The target was a DUF3800 domain-containing protein from Actinomycetes.

Target sequence: MTPLSWDPTPGAHIYVDESTAGDYLLMGAVVASADAPQMRSVMRGLLLPGSRSLHMRKEQKRAATILSTVVGLGPKVAIFRVSRTTPALDARRATVHALAELACQLRADRVVFDTIDSMSARDRAWVIEGVHLAGEPTPPFGYHHQRRHEEPLLWIPDAVGWAWARGGQHRRAVERICYLVDL

Starting minibinder sequence: DDVDDDFRRFARIARRFFERLPAGDRWVLKRYVRRFRKAAAGDDDDETREKRRRILIFLIRIMLRALPRRHRRARRELRRLRRRLRRERRRR

Predicted starting complex, target first:
């Protein structure tokens, strides 16, 4: 993470999402555990009546409000990028390695992935590979999969990934909390 | 140094089989060979040498998973390299 020097952040939680609209992106939103309850409450407040979770693809008309709220909460968001010319599975493996290495470097307590049942065993194996690359014999963090409606903090990497992928004013809106790493 | 020698031994084995490996494994191997070489170009301190050992152990794991079991001699050489690299880590 050469452009970003991230000090150990004991107690950090990392919320993970992917974007495949252009280049492959894996976002890791770093949240201090002490801030998580308040941040969840704020993110839930963005829901429209009848909605159980937030997806930027469905919320484009409210993008400015949602992104401003996310930036105001101030998570640091690592964005691991791989060229779209790389097969998606290989890109995910490499970005999950980098995410796991970051989690070890930060001394995170918890890493939370958005659940895709067909991928959960693969993601776990790749997290373990990344932990070994970081020099740890076992993950020093809890590893979780959660569905989007169960964990509002997963909406943060979704929003940032969407904004980054669209470019222009949306990317500019989130740039100051984002840290891009080309793989 | 010893890590560079071990890498050269790994690379000799890997080149023999590389084009027959699955595409995903080839891509992962290429990526982490590049990381190994970038680390070798930096400072030659204990931290950098340990990083290169970790990458090389990972590369060996990938090769062992990708190589069919019939390649017993190549697999034994890879396992021997891995054991040596792991021993060096514990002494530090």
């Amino acid at each position: 993470m050469t452009p970003l020097s991230w000090d150990p952040t004991p107690g950090a939680h990392i919320y993970v999402d992917e974007s495949t609209a252009g280049d492959y992106l894996l976002m890791g939103a770093v949240v201090a555990s002490a801030d998580a309850p308040q941040m969840r409450s704020v993110m839930r407040g963005l829901l429209l009546p009848g909605s159980r979770s937030l997806h930027m693809r469905k919320e484009q008309k409210r993008a400015a409000t949602i992104l401003s709220t996310v930036v105001g909460l101030g998570p640091k968001v690592a964005i691991f990028r791989v060229s779209r010319t790389t097969p998606a599975l290989d890109a995910r493996r490499a970005t999950v390695h980098a995410l796991a290495e970051l989690a070890c470097q930060l001394r995170a307590d918890r890493v939370v992935f958005d659940t895709i049942d067909s991928m959960s065993a693969r993601d776990r194996a790749w997290v373990i590979e990344g932990v070994h690359l970081a020099g740890e014999p076992t993950p020093p963090f809890g590893y979780h999969h959660q569905r989007r409606h169960e964990e509002p903090l997963l909406w943060i990497p979704d929003a940032v990934g969407w904004a980054w992928a669209r470019g222009g004013q949306h990317r500019r809106a989130v740039e100051r909390i984002c840290y891009l790493v080309d793989l | 140094d010893d890590v560079d020698d071990d890498f050269r031994r790994f690379a000799r084995i890997a080149r023999r089989f590389f084009e027959r490996l699955p595409a995903g494994d080839r891509w992962v191997l290429k990526r982490y060979v590049r990381r190994f070489r970038k680390a070798a170009a930096g400072d030659d301190d204990d931290e950098t040498r340990e990083k290169r050992r970790r990458i090389l152990i990972f590369l060996i794991r990938i090769m062992l998973r990708a190589l069919p079991r019939r390649h017993r001699r190549a697999r034994r050489e890879l396992r021997r390299l891995r054991r040596r690299l792991r021993r060096e880590r514990r002494r530090r």

All structures and effects on binding described here came from computational predictions, and none was measured.

## Design 1

The starting binder, the first reference, received tyrosine in place of Arg31, tryptophan in place of Phe58 and histidine in place of Arg89. Arg31 had rested against target Leu183, and Phe58 against target His97, Glu129 and Leu133; Arg89 had no steady partner.

The design was predicted to bind more weakly and was dropped. No reliable complex emerged. Tryptophan may have been too bulky for position 58, though it was not tested alone.

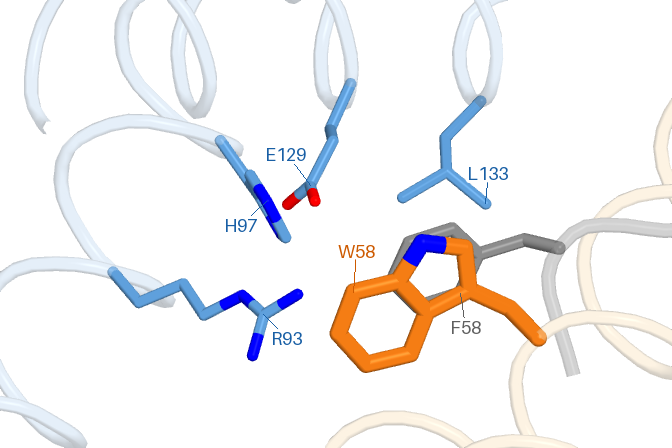
Tryptophan (orange) in place of Phe58 (gray), with target Arg93, His97, Glu129 and Leu133 (blue). Here and below, any dashes link polar atoms that lie close in one sampled model; some don't hold up in repeat predictions, and the text doesn't count them.

## Design 2

This design had phenylalanine in place of Trp27, isoleucine in place of Val28, leucine in place of Arg31 and tyrosine in place of Arg61. On the target, Trp27 had touched Thr86, Asp90 and Ala94, Val28 had touched Arg93, and Arg31 had met Leu183. Arg61 had hydrogen-bonded to target His132.

Predicted to strengthen binding, the set became the reference. Phe27 added target Val82 to its contacts, Ile28 added Ala94, and Leu31 kept Leu183. Tyr61 lay against target Glu129 and hydrogen-bonded to it. Better nonpolar packing plausibly outweighed the loss of a salt bridge between binder Asp25 and target Arg93.

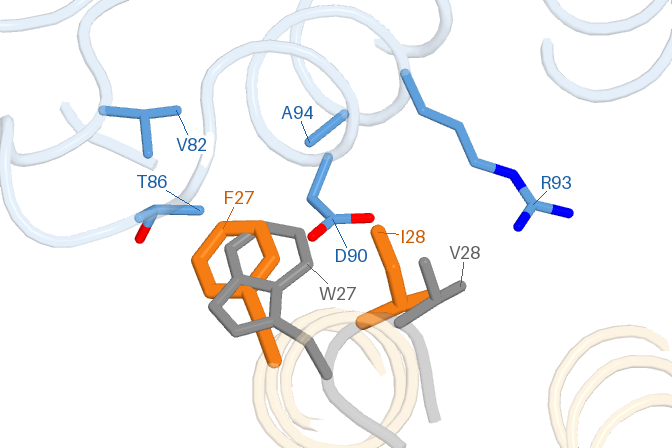
Phenylalanine in place of Trp27 and isoleucine in place of Val28, with target Val82, Thr86, Asp90, Arg93 and Ala94.

## Design 3

The only replacement was aspartate in place of Glu50, a residue in the binder's third helix with no lasting target contact.

The result was a predicted gain, and this became the reference. Asp50, shorter but equally charged, made no steady contact either, so the contacts did not explain the gain.

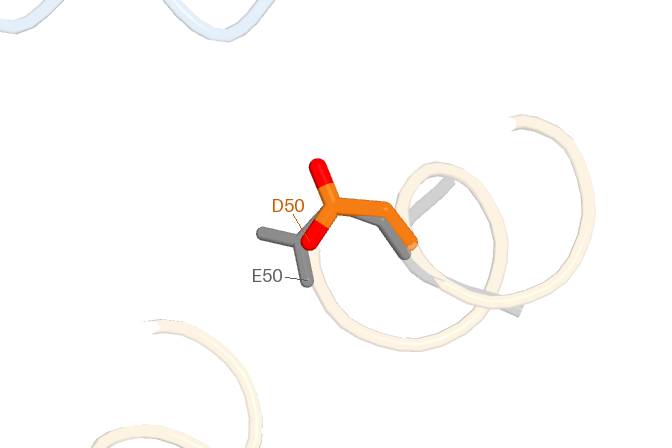
Aspartate in place of Glu50, with no target residue close enough to draw.

## Design 4

Leucine went in place of both Lys38 and Ile55, asparagine in place of Phe58 and lysine in place of Arg89. Phe58 had lain against target His97, Glu129 and Leu133, while Lys38, Ile55 and Arg89 had only grazed target Thr2, Leu133 and Gly135, respectively.

By the model, this binder was far less likely to bind, and the reference stayed. Its position on the target was uncertain. The likeliest cause was asparagine, too small and polar to cover the surface as a phenyl ring did.

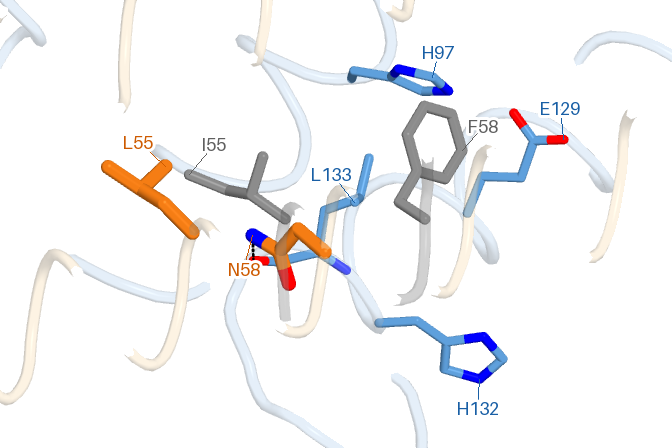
Asparagine in place of Phe58 and leucine in place of Ile55, with target His97, Glu129, His132 and Leu133.

## Design 5

Next came methionine in place of Phe27, phenylalanine in place of Arg34 and glutamine in place of Arg89. Phe27 had contacted target Val82, Thr86, Asp90 and Ala94. Arg34 had brushed target Leu183, and Arg89 target Gly135.

A large predicted loss followed, with no dependable binding arrangement, and the replacements were discarded. Flexible methionine may have been a poor substitute for a rigid ring.

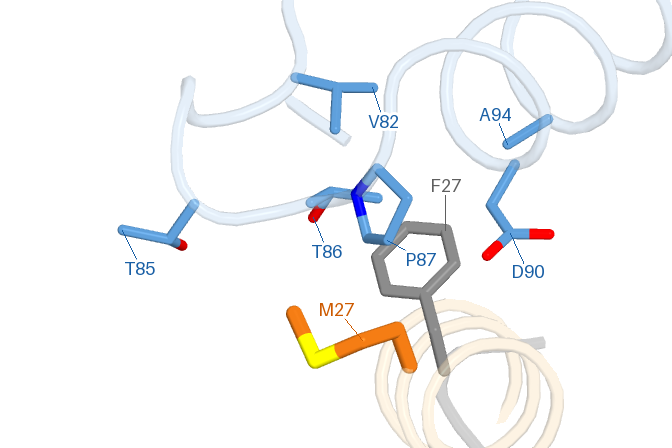
Methionine in place of Phe27, with target Val82, Thr86, Asp90 and Ala94.

## Design 6

The binder took isoleucine in place of Leu31, leucine in place of Ile55, phenylalanine in place of Ile62 and proline in place of Arg89. All had made only slight target contacts: Leu31 with Ala94 and Leu183, Ile55 with Leu133, Ile62 with Arg93, and Arg89 with Gly135.

Predicted binding was essentially unchanged, so the reference stood. Phe62 settled against target Arg93 while binder Ile28 lost that contact, perhaps an even trade. Ile31 and Leu55 still only skimmed the target, and Pro89 had no steady partner.

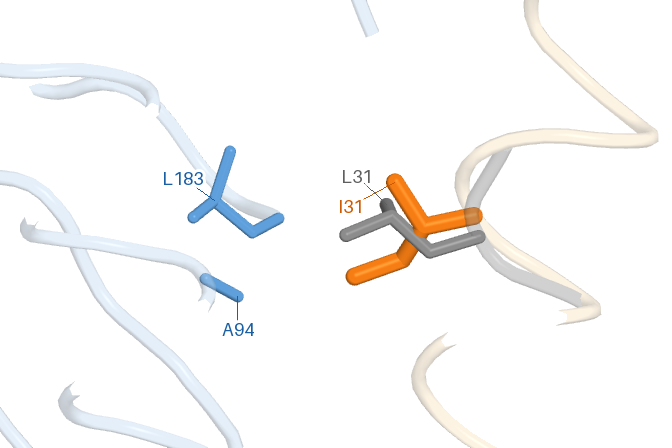
Isoleucine in place of Leu31, with target Ala94 and Leu183.

## Design 7

Here alanine stood in place of Leu31, glutamate in place of Tyr32, methionine in place of Arg35 and leucine in place of Phe58. Leu31 had grazed target Ala94 and Leu183. Tyr32 had hydrogen-bonded to target His97 and touched Leu133, Arg35 had formed a salt bridge with target Glu101, and Phe58 had covered target His97, Glu129 and Leu133.

These replacements were predicted to destabilize the complex severely and were rejected. The model could not place the binder with confidence. Removing two rings and a positive charge, while adding an acid near target Glu101, probably cost both packing and electrostatic attraction.

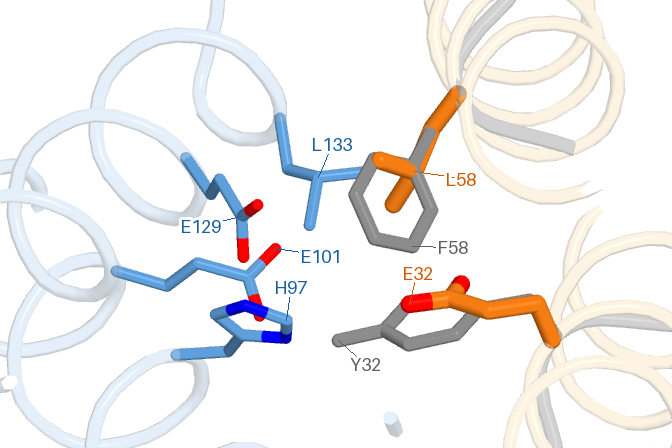
Glutamate in place of Tyr32 and leucine in place of Phe58, laid onto the reference pose, with target His97, Glu101, Glu129 and Leu133.

## Design 8

This design put leucine in place of Phe27, serine in place of Leu31, lysine in place of Arg54 and arginine in place of Phe58. Phe27 had covered the target patch around Thr86, Leu31 had brushed target Ala94 and Leu183, and Phe58 had met target His97, Glu129 and Leu133. Arg54 had hydrogen-bonded to the backbone of target Leu133 and lain along Ala134 and Gly135.

The binder was predicted to bind much more weakly and was set aside. No trustworthy pose remained. Both phenyl rings were gone, and lysine offered fewer hydrogen-bond donors than arginine; any of these could have mattered.

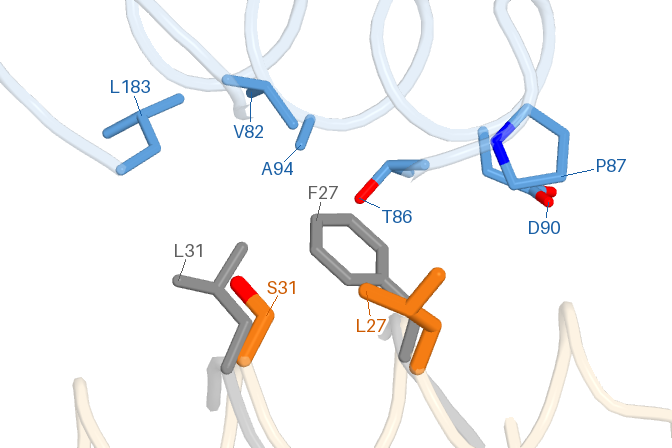
Leucine in place of Phe27 and serine in place of Leu31, laid onto the reference pose, with target Val82, Thr86, Asp90, Ala94 and Leu183.

## Design 9

Histidine was tried in place of Tyr32, and lysine in place of Arg65. Tyr32 had hydrogen-bonded to target His97 and touched Leu133. Arg65 had sat near target Arg93, another positive charge.

The pair was predicted to stabilize the complex and was carried forward. His32 kept target Leu133 without the hydrogen bond, and Lys65 formed a salt bridge with target Glu129. Binder Asp25 and Arg54 gained salt bridges with target Arg93 and Glu101, respectively, and binder Ile28 reached target His97, although some packing was lost elsewhere. Improved charge pairing was the likely benefit.

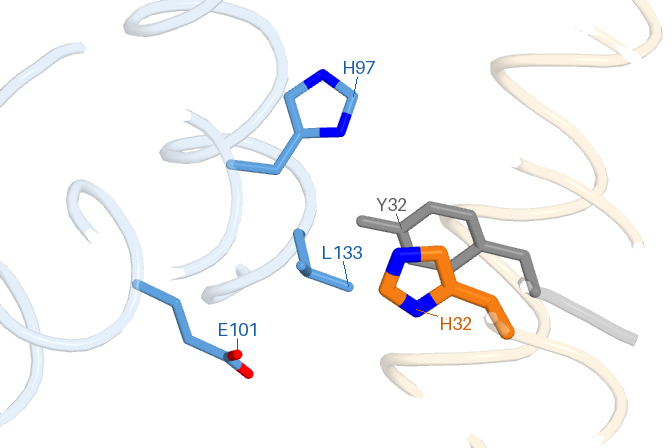
Histidine in place of Tyr32, with target His97, Glu101 and Leu133.

## Design 10

The binder received serine in place of Asp1, phenylalanine in place of Ala14, glycine in place of Glu19 and isoleucine in place of Leu29. None had consistently touched the target.

This design was more likely to bind, by the model, and became the reference. The new residues also stayed off the interface, although binder Phe58 regained contact with target Glu129. Any effect was presumably indirect, perhaps through the binder's own helix packing.

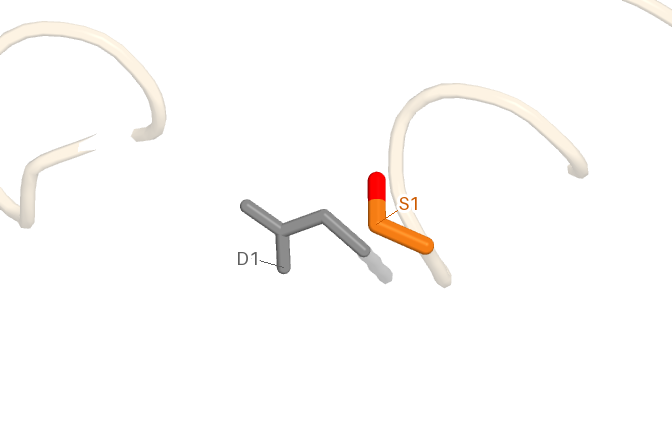
Serine in place of Asp1, with no target residue near enough to show.

## Design 11

Serine went in place of Asp25, threonine in place of Ile28, tyrosine in place of Arg72 and alanine in place of Leu85. Asp25 had formed a salt bridge with target Arg93, and Ile28 had nestled against target Arg93, Ala94 and His97. The other two had no steady target contacts.

The predicted loss was large, and the reference was kept. Ser25 lost the salt bridge, Thr28 only grazed target Arg93, and Tyr72 and Ala85 stayed off the interface. The binder had probably given up two holds on one arginine, pairing with its charged tip and packing along its side chain.

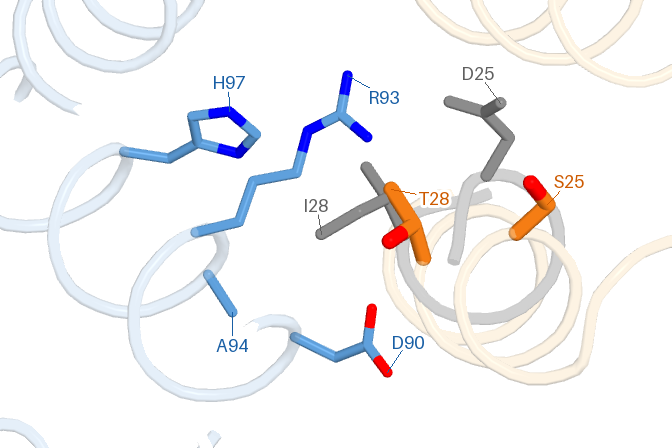
Threonine in place of Ile28 and serine in place of Asp25, with target Asp90, Arg93, Ala94 and His97.

## Design 12

This design carried tyrosine in place of Phe27, serine in place of Leu31 and glutamate in place of Lys65. Phe27 had touched target Thr86 and Asp90, Leu31 had touched target Leu183, and Lys65 had paired with target Glu129.

Together they were predicted to weaken binding greatly, and none was kept. Tyr27 preserved the ring's contacts, but Ser31 lost target Leu183, and Glu65 had no steady partner. Lost nonpolar contact and a charge reversal near target Glu129 apparently outweighed new contacts from binder His32 and Phe58 to target His97.

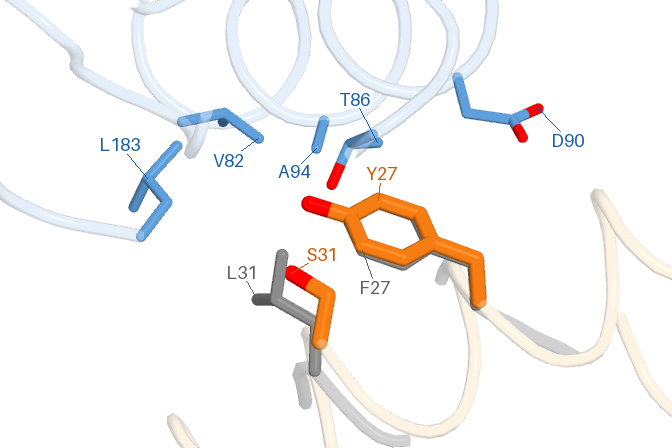
Tyrosine in place of Phe27 and serine in place of Leu31, with target Val82, Thr86, Asp90, Ala94 and Leu183.

## Design 13

The replacements were glutamate in place of Lys51, valine in place of Ile55 and lysine in place of Arg69. None of the old residues had a stable target contact.

Predicted to bind more tightly, the design became the reference. Of the three, only Glu51 reached the target, at Pro3. Binder Arg54 added packing with target Leu133, while binder Phe58 lost target Glu129. The new contacts may have helped, but no single replacement could be credited.

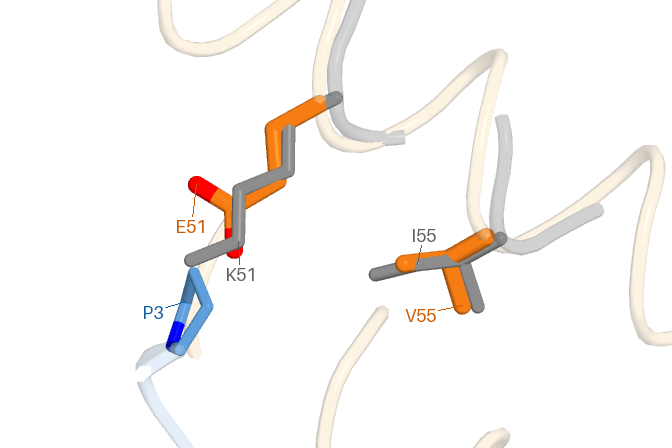
Glutamate in place of Lys51 and valine in place of Ile55, with target Pro3.

## Design 14

Tryptophan stood in place of Leu31, isoleucine in place of Arg35, and valine in place of both Lys38 and Arg54. Leu31 had touched target Leu183, and Lys38 had skimmed target Met1 and Thr2. Both arginines had formed salt bridges with target Glu101. Arg35 had also touched target Met1 and Pro3, while Arg54 had hydrogen-bonded to the backbone of target Leu133 and lain along Leu133 through Gly135.

The model made binding far less likely, leaving the reference unchanged. It found no convincing complex, plausibly because short nonpolar side chains could supply neither the salt bridges nor the backbone hydrogen bond.

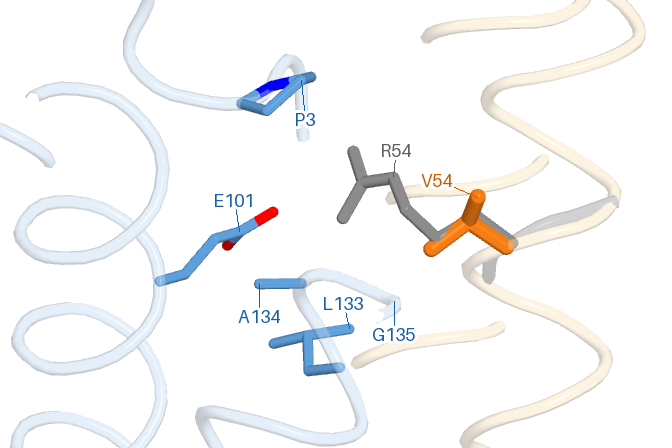
Valine in place of Arg54, laid onto the reference pose, with target Pro3, Glu101, Leu133, Ala134 and Gly135.

## Design 15

The binder took alanine in place of Phe18, serine in place of Asp25, glutamine in place of His32 and arginine in place of Lys38. Phe18 had no steady target contact, Asp25 had paired with target Arg93, His32 had rested on target Leu133, and Lys38 had brushed target Met1 and Thr2.

The outcome was a steep predicted loss, and the design was dropped. Its docking was unresolved. Losing the salt bridge and the histidine ring could have contributed, as could weakening the binder's own fold at position 18.

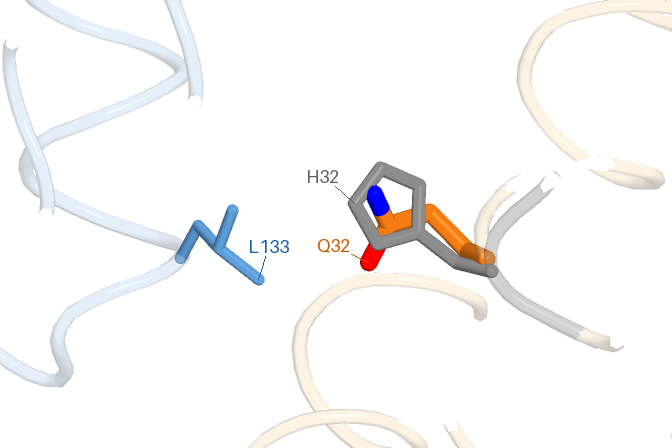
Glutamine in place of His32, laid onto the reference pose, with target Leu133.

## Design 16

Lysine went in place of Arg35, arginine in place of Lys38, valine in place of Phe58 and isoleucine in place of Lys65. Arg35 had touched target Met1 and Pro3 and paired with Glu101, while Lys38 had grazed target Met1 and Thr2. Phe58 had covered target His97 and Leu133, and Lys65 had paired with target Glu129.

Binding was predicted to weaken sharply, so the reference remained. No credible pose was obtained. The two exchanges between lysine and arginine preserved charge, making the missing ring at 58 and charge at 65 the stronger suspects.

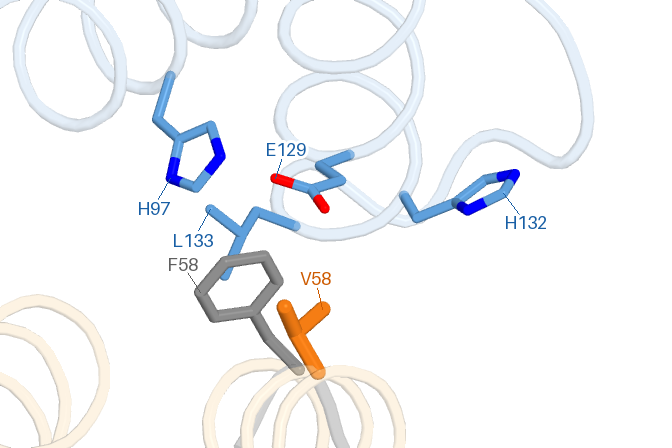
Valine in place of Phe58, with target His97, Glu129, His132 and Leu133.

## Design 17

This design had methionine in place of Ile28, tryptophan in place of Leu31, leucine in place of Lys38 and isoleucine in place of Arg54. On the target, Ile28 had contacted Arg93, Ala94 and His97, Leu31 had contacted Leu183, and Lys38 had skimmed Met1 and Thr2. Arg54 had bonded to target Glu101 and the Leu133 backbone, and lain along Leu133 through Gly135.

It was predicted to bind far more weakly and was not kept. Met28 added target Asp90, and Trp31 added Val82 and Ala94, but Leu38 had no steady contact and Ile54 retained only target Gly135. Binder Tyr61 also lost a hydrogen bond to target His132. Broader packing apparently could not make up for the lost polar bonds.

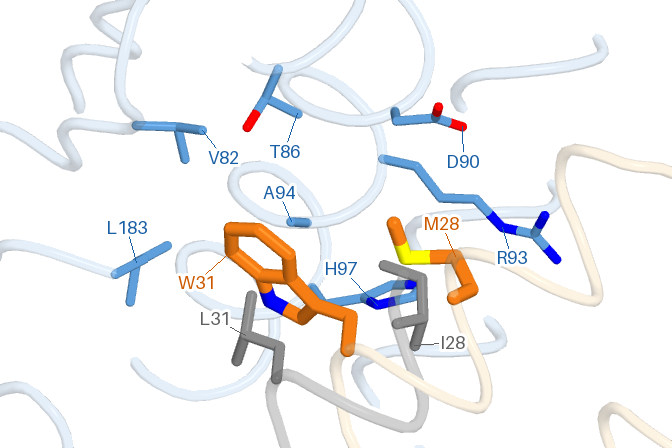
Methionine in place of Ile28 and tryptophan in place of Leu31, with target Val82, Asp90, Arg93, Ala94, His97 and Leu183.

## What the predictions favored

The best binder was design 13, which accumulated the replacements of designs 2, 3, 9 and 10 along with its own. Its modelled interface was confident, and it was predicted to bind far more tightly than the start.

Final sequence: SDVDDDFRRFARIFRRFFGRLPAGDRFIIKLHVRRFRKAAAGDDDDETRDERRRVLIFLIYIMLKALPKRHRRARRELRRLRRRLRRERRRR

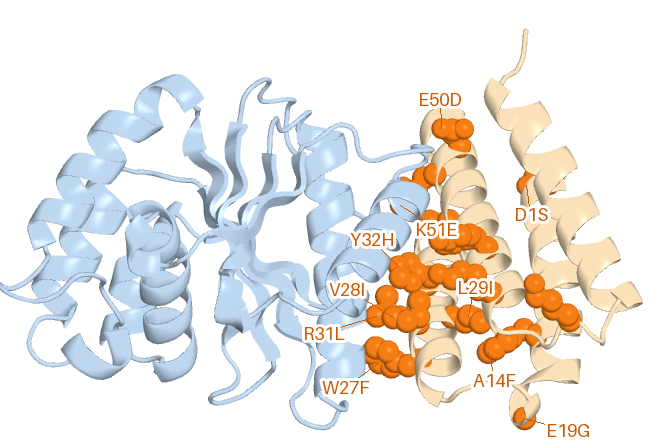
The final complex, with the target pale blue, the binder pale orange and side chains differing from the start as orange spheres.

The predictions favored close packing by two binder helices, supported by matched charges. In the second helix, this meant phenylalanine at 27 against target Thr86 and Asp90, isoleucine at 28 against Arg93, Ala94 and His97, a medium aliphatic residue at 31 near Leu183, and histidine at 32 on Leu133. In the third, it meant phenylalanine at 58 on target His97 and Leu133, tyrosine at 61 against Glu129 and His132, and a nonpolar residue at 62, with Glu51 reaching target Pro3.

The favored charges were an acid at binder position 25 for target Arg93, arginines at 35 and 54 for Glu101, and lysine at 65 for Glu129. Binder Arg54 also bonded to the target backbone at Leu133.

The predictions argued against replacing Phe58 or Arg54, removing or reversing those charges, losing the rings at 27 or 32, and putting small polar residues at 28 or 31. Because these replacements always came with others, each warning remained an inference.